# Shaping a nanobody against elongation factor Tu

The target is the tr-type G domain of elongation factor Tu from Aliarcobacter butzleri: KPHVNIGTIGHVDHGKTTLTAAISAVLAVKYGGEMKDYDQIDNAPEERERGITIATSHIEYETAKRHYAHVDCPGHADYVKNMITGAAQMDGAILVIASTDGPMAQTREHILLSKQVGVPYIVVFMNKEDQLDPQDKEEMLELVEMEIRELLSTYDFPGDDTPIIAGSAFQALEEAKAGAVGPWGEKIVALMDAVDEYIPTPE

The starting binder is a 117-residue nanobody: QLQLVESGGGLVQAGGSMRLSCAASGSITDYIMGWHRQAPGKQRELVAAIFASMTAYDDSVKGRFTISRDNTKNTVYLQMNSLKVEDTAVYYCARAFYVRGRLYNYWGQGTQVTVSS

A model of the two together, with the target as the first chain:
Amino acid sequence: KPHVNIGTIGHVDHGKTTLTAAISAVLAVKYGGEMKDYDQIDNAPEERERGITIATSHIEYETAKRHYAHVDCPGHADYVKNMITGAAQMDGAILVIASTDGPMAQTREHILLSKQVGVPYIVVFMNKEDQLDPQDKEEMLELVEMEIRELLSTYDFPGDDTPIIAGSAFQALEEAKAGAVGPWGEKIVALMDAVDEYIPTPE
Amino acid sequence: QLQLVESGGGLVQAGGSMRLSCAASGSITDYIMGWHRQAPGKQRELVAAIFASMTAYDDSVKGRFTISRDNTKNTVYLQMNSLKVEDTAVYYCARAFYVRGRLYNYWGQGTQVTVSS
């Protein structure tokens, strides 16, 4: 299978690490493989390129089409270090935005830095959909989606063409721990289908 | 062609402070700027980097060194406090650029910082 390097970007409280775990778990249930507990995800060897130690998490997983190496930087400072030093280069990124908050100042900084360092493709996951008031959910998702597309366009990403998937990483992870791909896990499958299609295989 | 000119180095006693400056001949606003250092017999290592309001520091200088910038003067600064003998090195200013995701630097000429006990 072709190999693709991706990472999660976005605000520290928007669920990047939970999403990383959820992707691994859901794909393991759907396509077979061993599910690792979240606490067992390998903390990657220290990244020492350019003399700076960076705390990162590295995980590998597969869709039906491709093999992924996924880097997650749990803190905002670790993300900034990773991107500024060039320690982990990404073929594309998954931007995680909590539906309850929308884009925040850290979100803007992550997008801006991604553009500067040449991350070529972004796919968006609108997380925490399960926390929206059911009566307002559809309207809130539409408003947050519009804000995200405008923000991406501001930094010269093709906002109108960017795949945006809404779901809940936490709920999908809980389904997968119970051995199932349920309604929330299907959102994770949809996300990875979009990643498969939108982020080209590198040469 | 971009030129980076470092200044402000010299001799300082341990525990002292020093501020380095890097004047760029062109805009620094949209670029990642950094300070690197090379001690005798060692490889050049990144000390600090800045892009917009975002900064990164080597663990050995965190809390002691502060990188900052003045975009109107195209100048980057490194404030070095609580200096130690092991901070002795030639300090280089760099402007990073990326080609197909690979990091490259334009380098300045360097300025010597010597910390005496």
């Amino acid at each position: 299978k072709p190999h693709v390097n991706i990472g999660t970007i976005g605000h520290v409280d928007h669920g990047k690490t939970t999403l990383t775990a959820a992707i691994s778990a859901v794909l393991a249930v759907k396509y077979g493989g061993e599910m690792k507990d979240y606490d067992q995800i390998d903390n990657a060897p220290e990244e020492r390129e350019r003399g700076i130690t960076i705390a990162t998490s590295h995980i590998e997983y597969e869709t039906a089409k491709r093999h992924y190496a996924h880097v997650d930087c749990p803190g905002h400072a670790d993300y900034v270090k990773n991107m500024i030093t060039g320690a982990a280069q990404m073929d594309g990124a998954i931007l995680v935005i909590a539906s309850t908050d929308g884009p925040m100042a850290q979100t803007r900084e992550h997008i801006l830095l991604s553009k500067q360092v040449g991350v070529p493709y972004i796919v968006v996951f609108m997380n925490k959909e399960d926390q929206l008031d059911p009566q307002d959910k559809e309207e809130m998702l539409e408003l947050v989606e519009m804000e995200i597309r405008e923000l991406l366009s501001t930094y010269d990403f093709p906002g109108d063409d960017t795949p945006i998937i809404a779901g809940s990483a936490f709920q999908a992870l809980e389904e997968a721990k119970a051995g199932a791909v349920g309604p929330w896990g299907e959102k994770i499958v949809a996300l990875m289908d979009a990643v498969d299609e939108y982020i080209p295989t590198p040469e | 062609q971009l030129q980076l000119v470092e200044s402000g180095g010299g001799l300082v006693q341990a525990g002292g402070s020093m501020r380095l400056s890097c004047a760029a001949s062109g805009s620094i606003t949209d670029y990642i700027m950094g300070w690197h250092r090379q001690a005798p017999g060692k490889q050049r290592e990144l000390v600090a980097a800045i892009f917009a309001s975002m900064t990164a520091y080597d663990d050995s200088v965190k809390g002691r060194f502060t990188i900052s910038r003045d975009n109107t003067k195209n100048t980057v600064y490194l404030q070095m406090n609580s200096l130690k003998v092991e901070d002795t090195a030639v300090y280089y200013c760099a402007r990073a650029f990326y080609v197909r995701g690979r990091l490259y630097n334009y380098w300045g000429q360097g300025t010597q910082v010597t910390v005496s006990s």

Our site on the target includes helical residues from H76 to T85 and E109 to V117, the loops that follow them, and the stretch from R50 to T53. Numbering runs sequentially along each chain, without an antibody scheme. Every structure and outcome here is a computed prediction, not a laboratory measurement.

## 1. Y98H

The starting binder has no reliable placement, so we cannot say what its CDR3 residue Y98 touches. Does Y98H enhance binding? No, predicted binding drops slightly. The variant is just as hard to place, leaving no contacts to explain why.

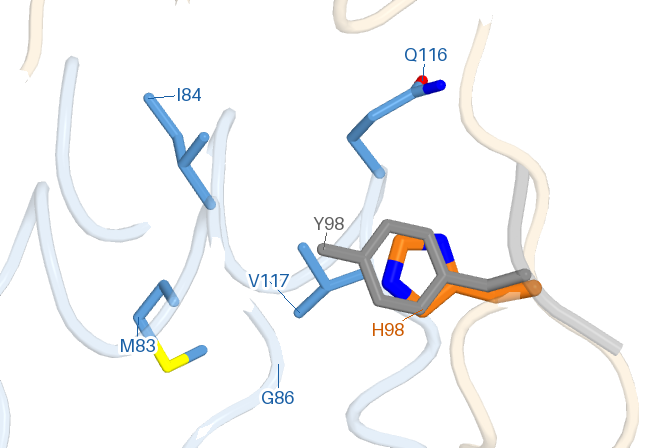
Y98H, with the old side chain gray, the new one orange, and target residues including I84 and V117 blue. These views use one predicted model apiece and draw its polar contacts as dashes; a bond that most other predictions lack is treated as absent in the text.

## 2. A52L and Y104V

A52 in CDR2 and Y104 in CDR3 have no known partners either. After A52L and Y104V, how well does the nanobody bind? Probably about as well as before, the prediction says. Its position stays uncertain, and we keep the starting design.

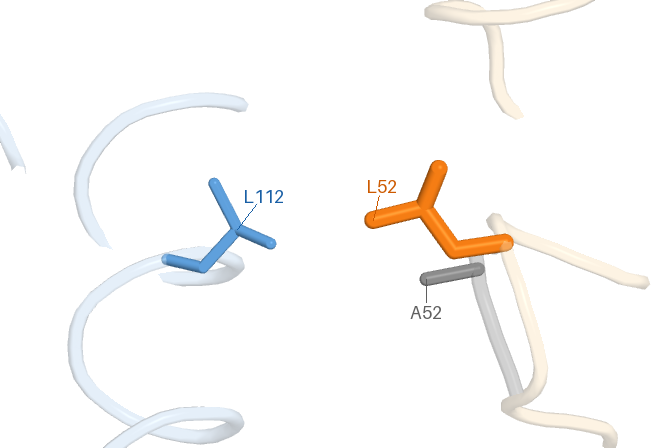
A52L beside target L112.

## 3. R102E

Does reversing the charge of CDR3's R102, whose contacts are unknown, sacrifice binding strength? No, predicted strength improves, and R102E is carried forward. The binder now settles into place, with E102 hydrogen-bonding to target Q89. Either that bond or the removal of a long, positive side chain could be responsible.

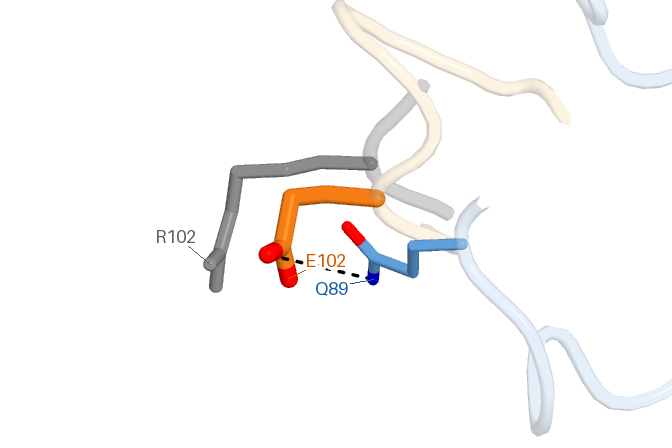
R102E beside target Q89.

## 4. A52L and N105Y

A52 grazes target L112, while N105 in CDR3 has no steady partner. Do A52L and N105Y leave binding better or worse than in the best design so far? Worse, by prediction. The placement becomes uncertain, and we cannot divide the blame between the swaps.

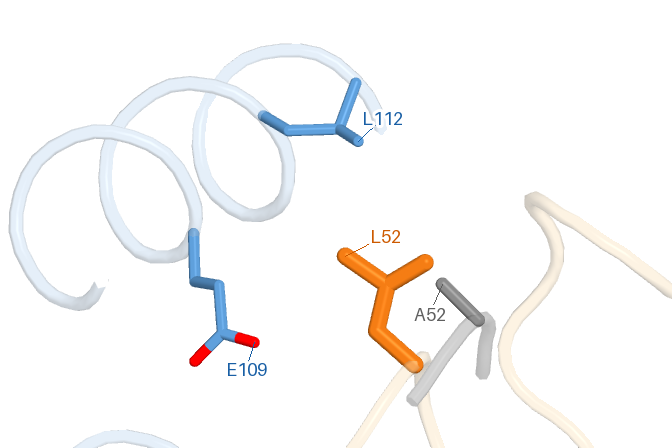
A52L near target E109 and L112.

## 5. Y98H

Y98 now hydrogen-bonds to the backbone of target I84 and rests against target V117. What verdict describes the predicted consequence of Y98H? Decline. No dependable arrangement remains, perhaps because the shorter histidine cannot maintain those contacts in this version of the loop.

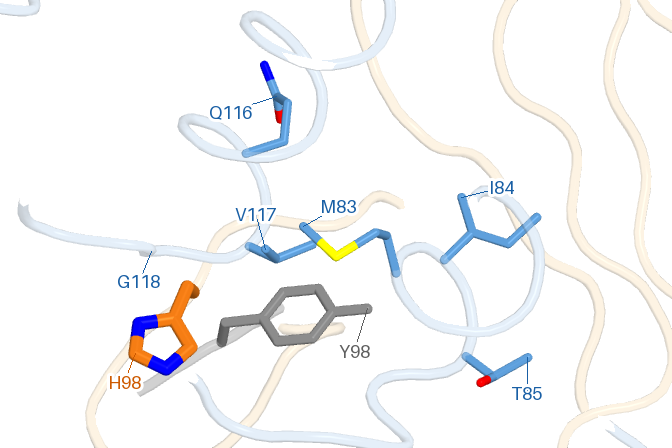
Y98H near target M83, I84 and V117.

## 6. I32Y and D58M

I32 in CDR1 lies against target I84 and Q116, and D58 in CDR2 brushes target G51 and I52. How do I32Y and D58M change predicted affinity? It falls sharply, and the binder loses its defined position. Tyrosine may crowd a snug patch, though D58M could also be at fault.

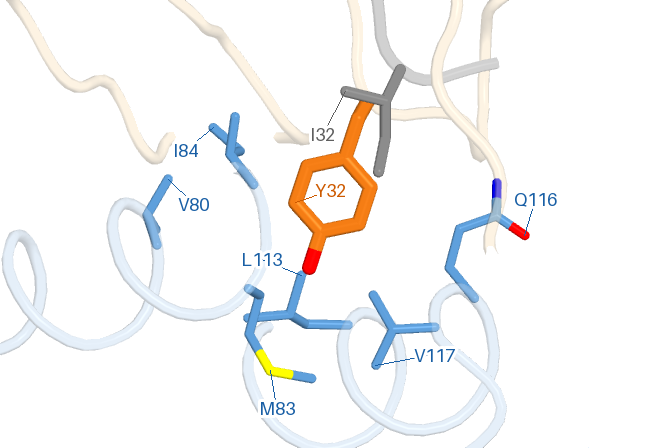
I32Y among target I84, L113 and Q116.

## 7. G101T

G101 in CDR3 only skims target Q89 and V117. Does G101T enhance binding? No, it reduces predicted binding and leaves the placement unclear. This loop, as it stands, may have trouble accommodating a branched side chain.

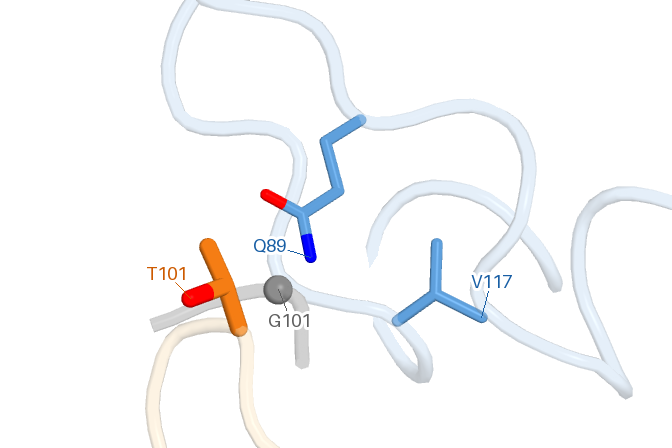
G101T near target Q89 and V117.

## 8. D58T and N105Q

D58 lightly meets target G51 and I52, and N105 holds nothing steadily. How well does the nanobody bind after D58T and N105Q? Probably less well, according to the prediction. With two swaps and no trustworthy geometry, the cause stays open.

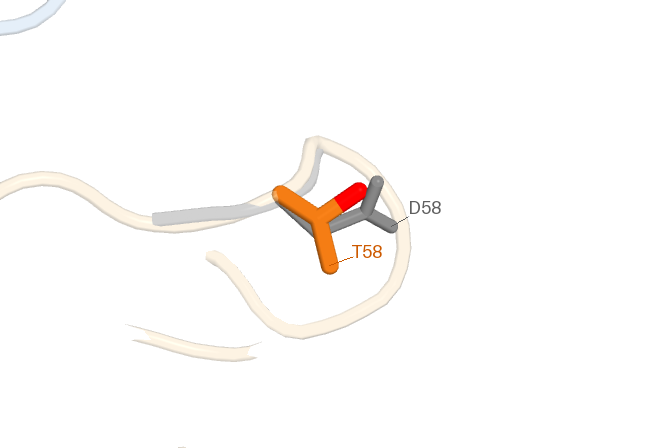
D58T, with the old binder laid onto the new pose and no target residue close enough to draw.

## 9. E102L

E102 hydrogen-bonds to target Q89. Does E102L sacrifice binding strength? No, predicted strength is about preserved, though we keep glutamate. Leucine leans on Q89 instead, and binder M54 gains contact with target L112. The hydrogen bond thus looks dispensable, suggesting that the earlier gain owes more to removing arginine.

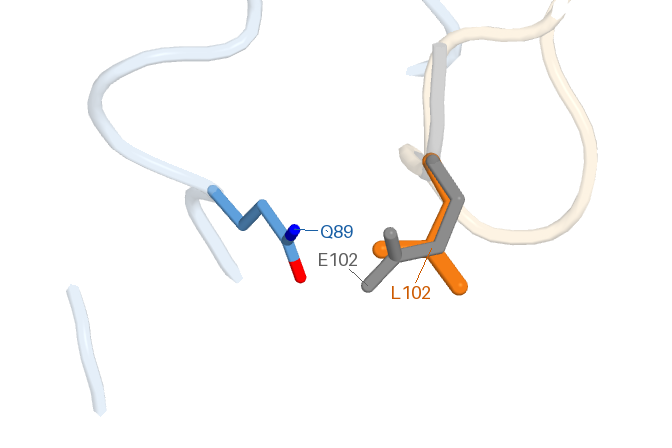
E102L beside target Q89.

## 10. A52L and L103P

A52 grazes target L112, and L103 in CDR3 sits against target T85. Is binding better or worse with A52L and L103P? Better, as modelled, and both swaps go forward. L52 presses on target L112, P103 meets target R50, and binder M54 reaches target H76. Proline may stiffen CDR3 usefully, but this pair alone cannot assign credit.

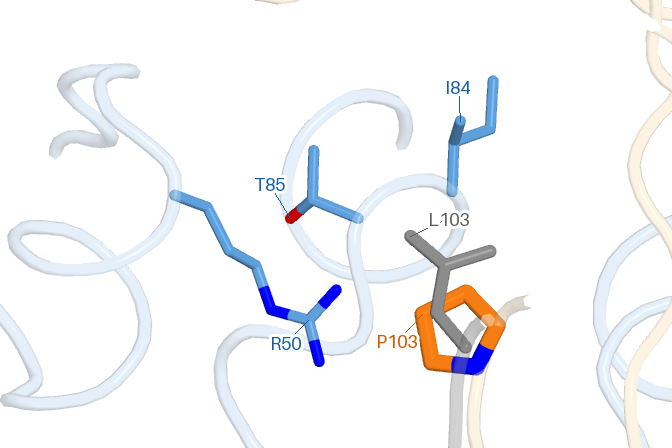
L103P near target R50, I84 and T85.

## 11. L52A

L52 rests on target L112. What is the predicted consequence of returning it to alanine? Improvement, though slight, and we keep it. A52 again hardly reaches L112, while binder D30 gains a backbone hydrogen bond to target Q116. The reversal isolates L103P as the useful swap of the previous pair.

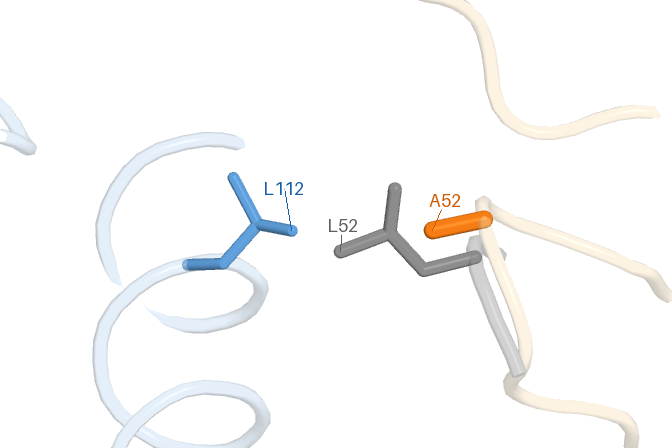
L52A beside target L112.

## 12. G101T

G101 now skims target G86, Q89 and V117. What does G101T do to predicted affinity? It falls steeply, and the complex becomes uncertain. Proline at 103 apparently does not prepare the loop for threonine.

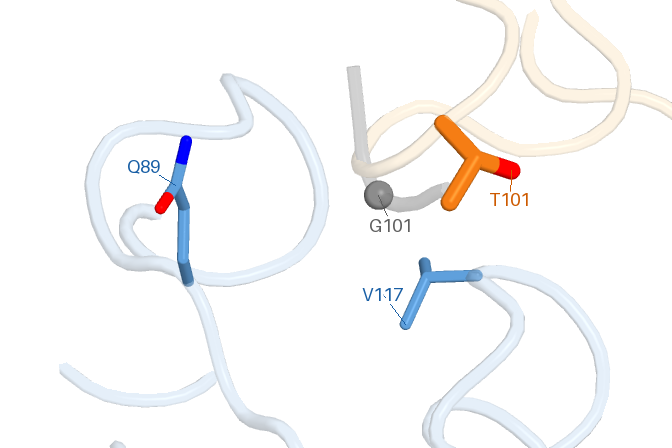
G101T beside target Q89 and V117.

## 13. A96I and G101T

A96 in CDR3 has no steady target contact, and G101 has those same light ones. Do A96I and G101T together enhance binding? Yes, predicted binding improves, giving a new best design so far.

T101 hydrogen-bonds to the backbone of target M90, forms a backbone-to-backbone bond with target V117, and nestles against target V119. Binder P103 also gains packing against target G86. I96 has no steady partner, yet it is all that separates this variant from the previous one. It may shape the loop so that threonine fits, though its effect alone is untested.

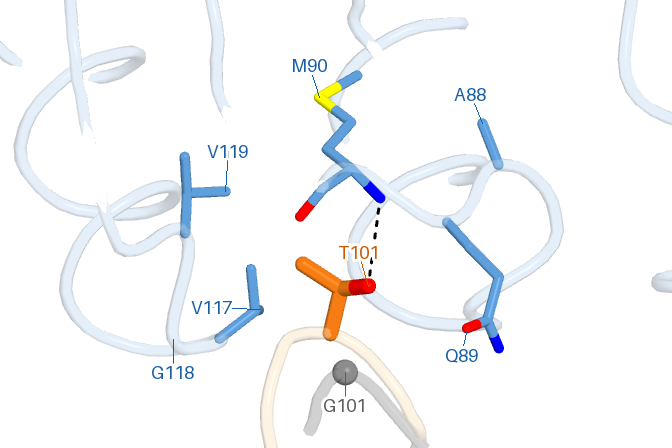
G101T among target Q89, M90, V117 and V119.

## 14. Y98I and P103Y

Y98 bonds to the backbone of target I84 and lies against I84 and V117, while P103 covers target T85 and G86. After Y98I and P103Y, how well does the nanobody bind? Probably far less well, by prediction, with no clear placement. Isoleucine's side chain cannot hydrogen-bond, and tyrosine replaces proline's constraint with bulk, so either could be responsible.

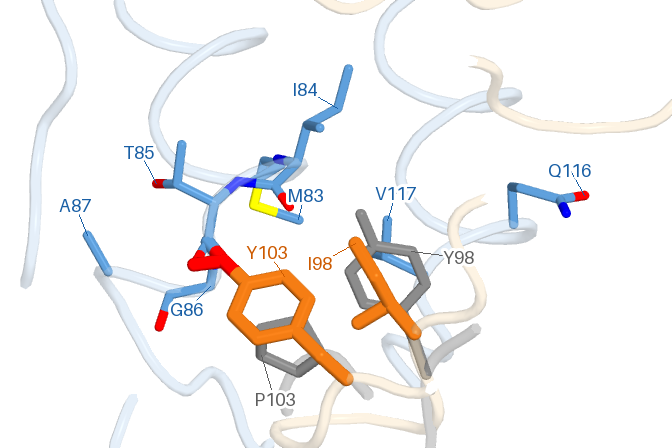
P103Y and Y98I near target I84, T85, G86 and V117.

## 15. Y98H

Y98 still holds target I84 and V117. Does Y98H sacrifice binding strength here? Yes, a great deal of predicted strength is lost, along with any reliable placement. This version of the loop seems to depend on tyrosine's reach or size.

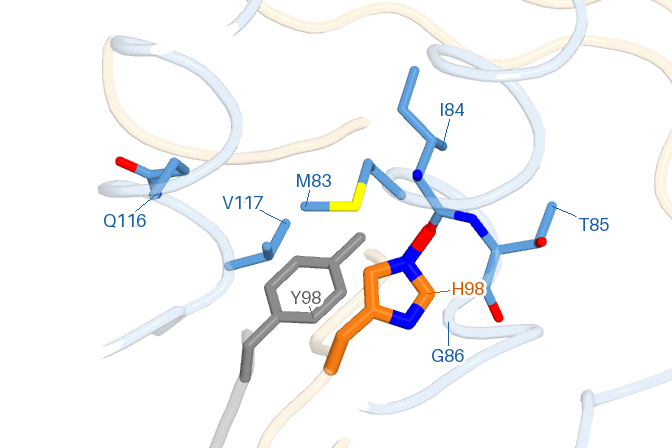
Y98H near target I84, T85 and V117.

## 16. Y31Q

Y31 in CDR1 just brushes target Q116. Does Y31Q leave binding better or worse? Neither, as predicted binding looks about equal, and tyrosine stays. Glutamine brushes Q116 too. Binder D58 and D59 gain hydrogen bonds to the target backbone at G51, and D59 at T53, while binder I32 loses its packing against target I84. These shifts may cancel.

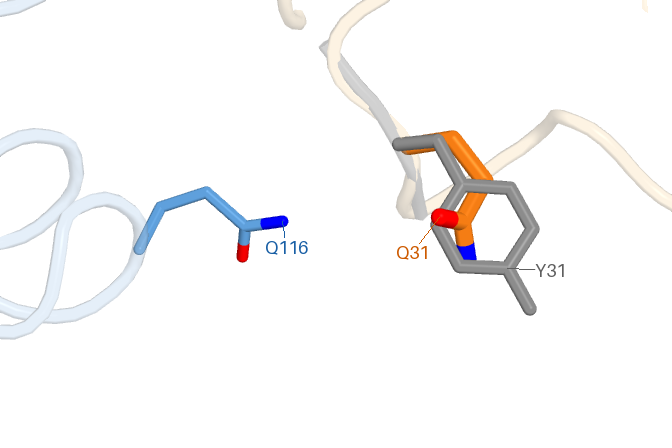
Y31Q beside target Q116.

## 17. D58V

D58 now sits against target G51 and I52 and hydrogen-bonds to the latter's backbone. Which word sums up the predicted effect of D58V? Decline. Valine scarcely reaches either residue, and binder L46 loses target I52. Binder D59 trades its salt bridge with target K81 for bonds to the target backbone at G51 and T53. The losses seem to outweigh both those bonds and the relief of binder K62 parting from the like-charged K81.

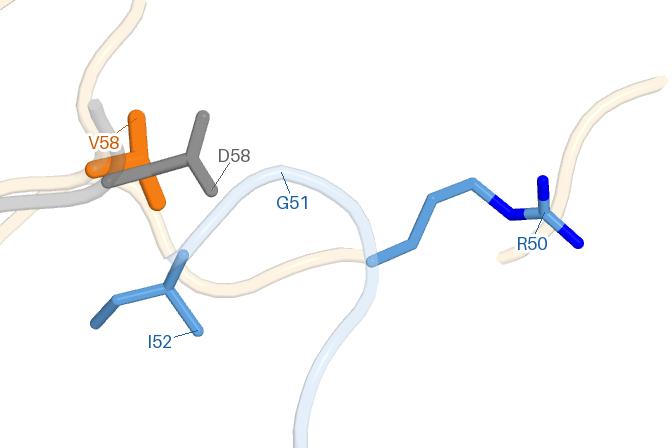
D58V near target R50, G51 and I52.

## 18. N105Y

N105 still lacks a steady target partner. How does N105Y alone change predicted affinity? It rises, and the swap is kept. Tyrosine finds no steady partner either. Binder K62 no longer sits close to target K81, which may ease repulsion, but direct contacts do not explain the gain.

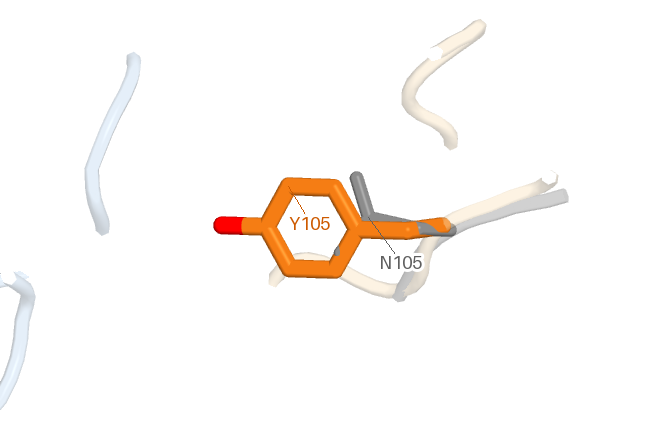
N105Y, with no target residue close enough to draw.

## 19. Y98H

Y98 retains its bond to the backbone of target I84 and its packing against I84 and V117. Does Y98H enhance binding? Yes, predicted binding improves slightly, and we keep it. Histidine preserves the packing and bonds to the backbones of both target M83 and I84, while binder P103 regains target R50. Only N105Y distinguishes this setting from variant 15, so Y105 may support a loop shape that suits the smaller ring.

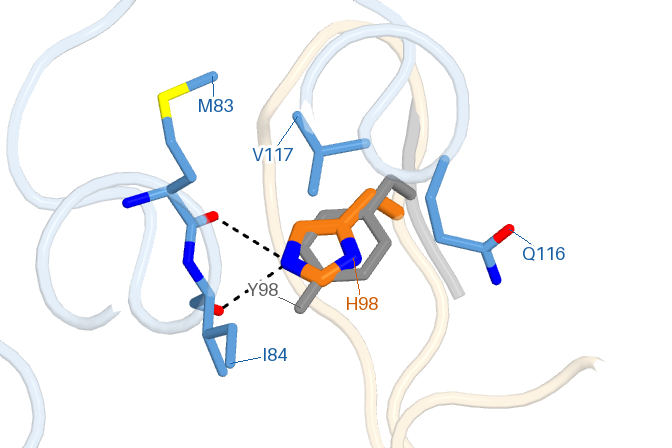
Y98H among target M83, I84, Q116 and V117.

## What does this target want from a binder?

The best design overall is variant 19, which carries A96I, Y98H, G101T, R102E, L103P and N105Y and is predicted to bind far better than the start: QLQLVESGGGLVQAGGSMRLSCAASGSITDYIMGWHRQAPGKQRELVAAIFASMTAYDDSVKGRFTISRDNTKNTVYLQMNSLKVEDTAVYYCARIFHVRTEPYYYWGQGTQVTVSS

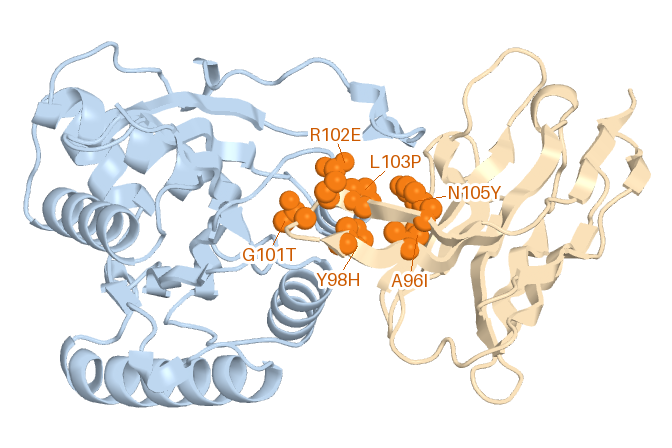
The final complex, with the target pale blue, the binder pale orange, and side chains that differ from the start as orange spheres.

The predictions favor a CDR3 that combines packing with hydrogen bonds to the target's backbone. Binder position 98 suits a hydrogen-bonding ring against target I84 and V117, and 101 suits threonine against target V119. Both depend on neighbors with no steady target contact: histidine helps only once Y105 is present, and threonine only alongside I96. Proline is favored at 103, against target R50, T85 and G86. At 102, glutamate ends in a salt bridge with target R50, although leucine does about as well where tried.

Elsewhere, binder I32, F51 and M54 cover the hydrophobic helical surface around target V80, I84, L112 and L113, and binder D59 pairs with target K81. Of these binder positions, only 32 is ever swapped. Alanine is enough at 52, and aspartate is favored over valine at 58.

The predictions argue against arginine at 102, against the pairs I32Y with D58M and Y98I with P103Y, and against assuming that a swap behaves the same way once its neighbors change.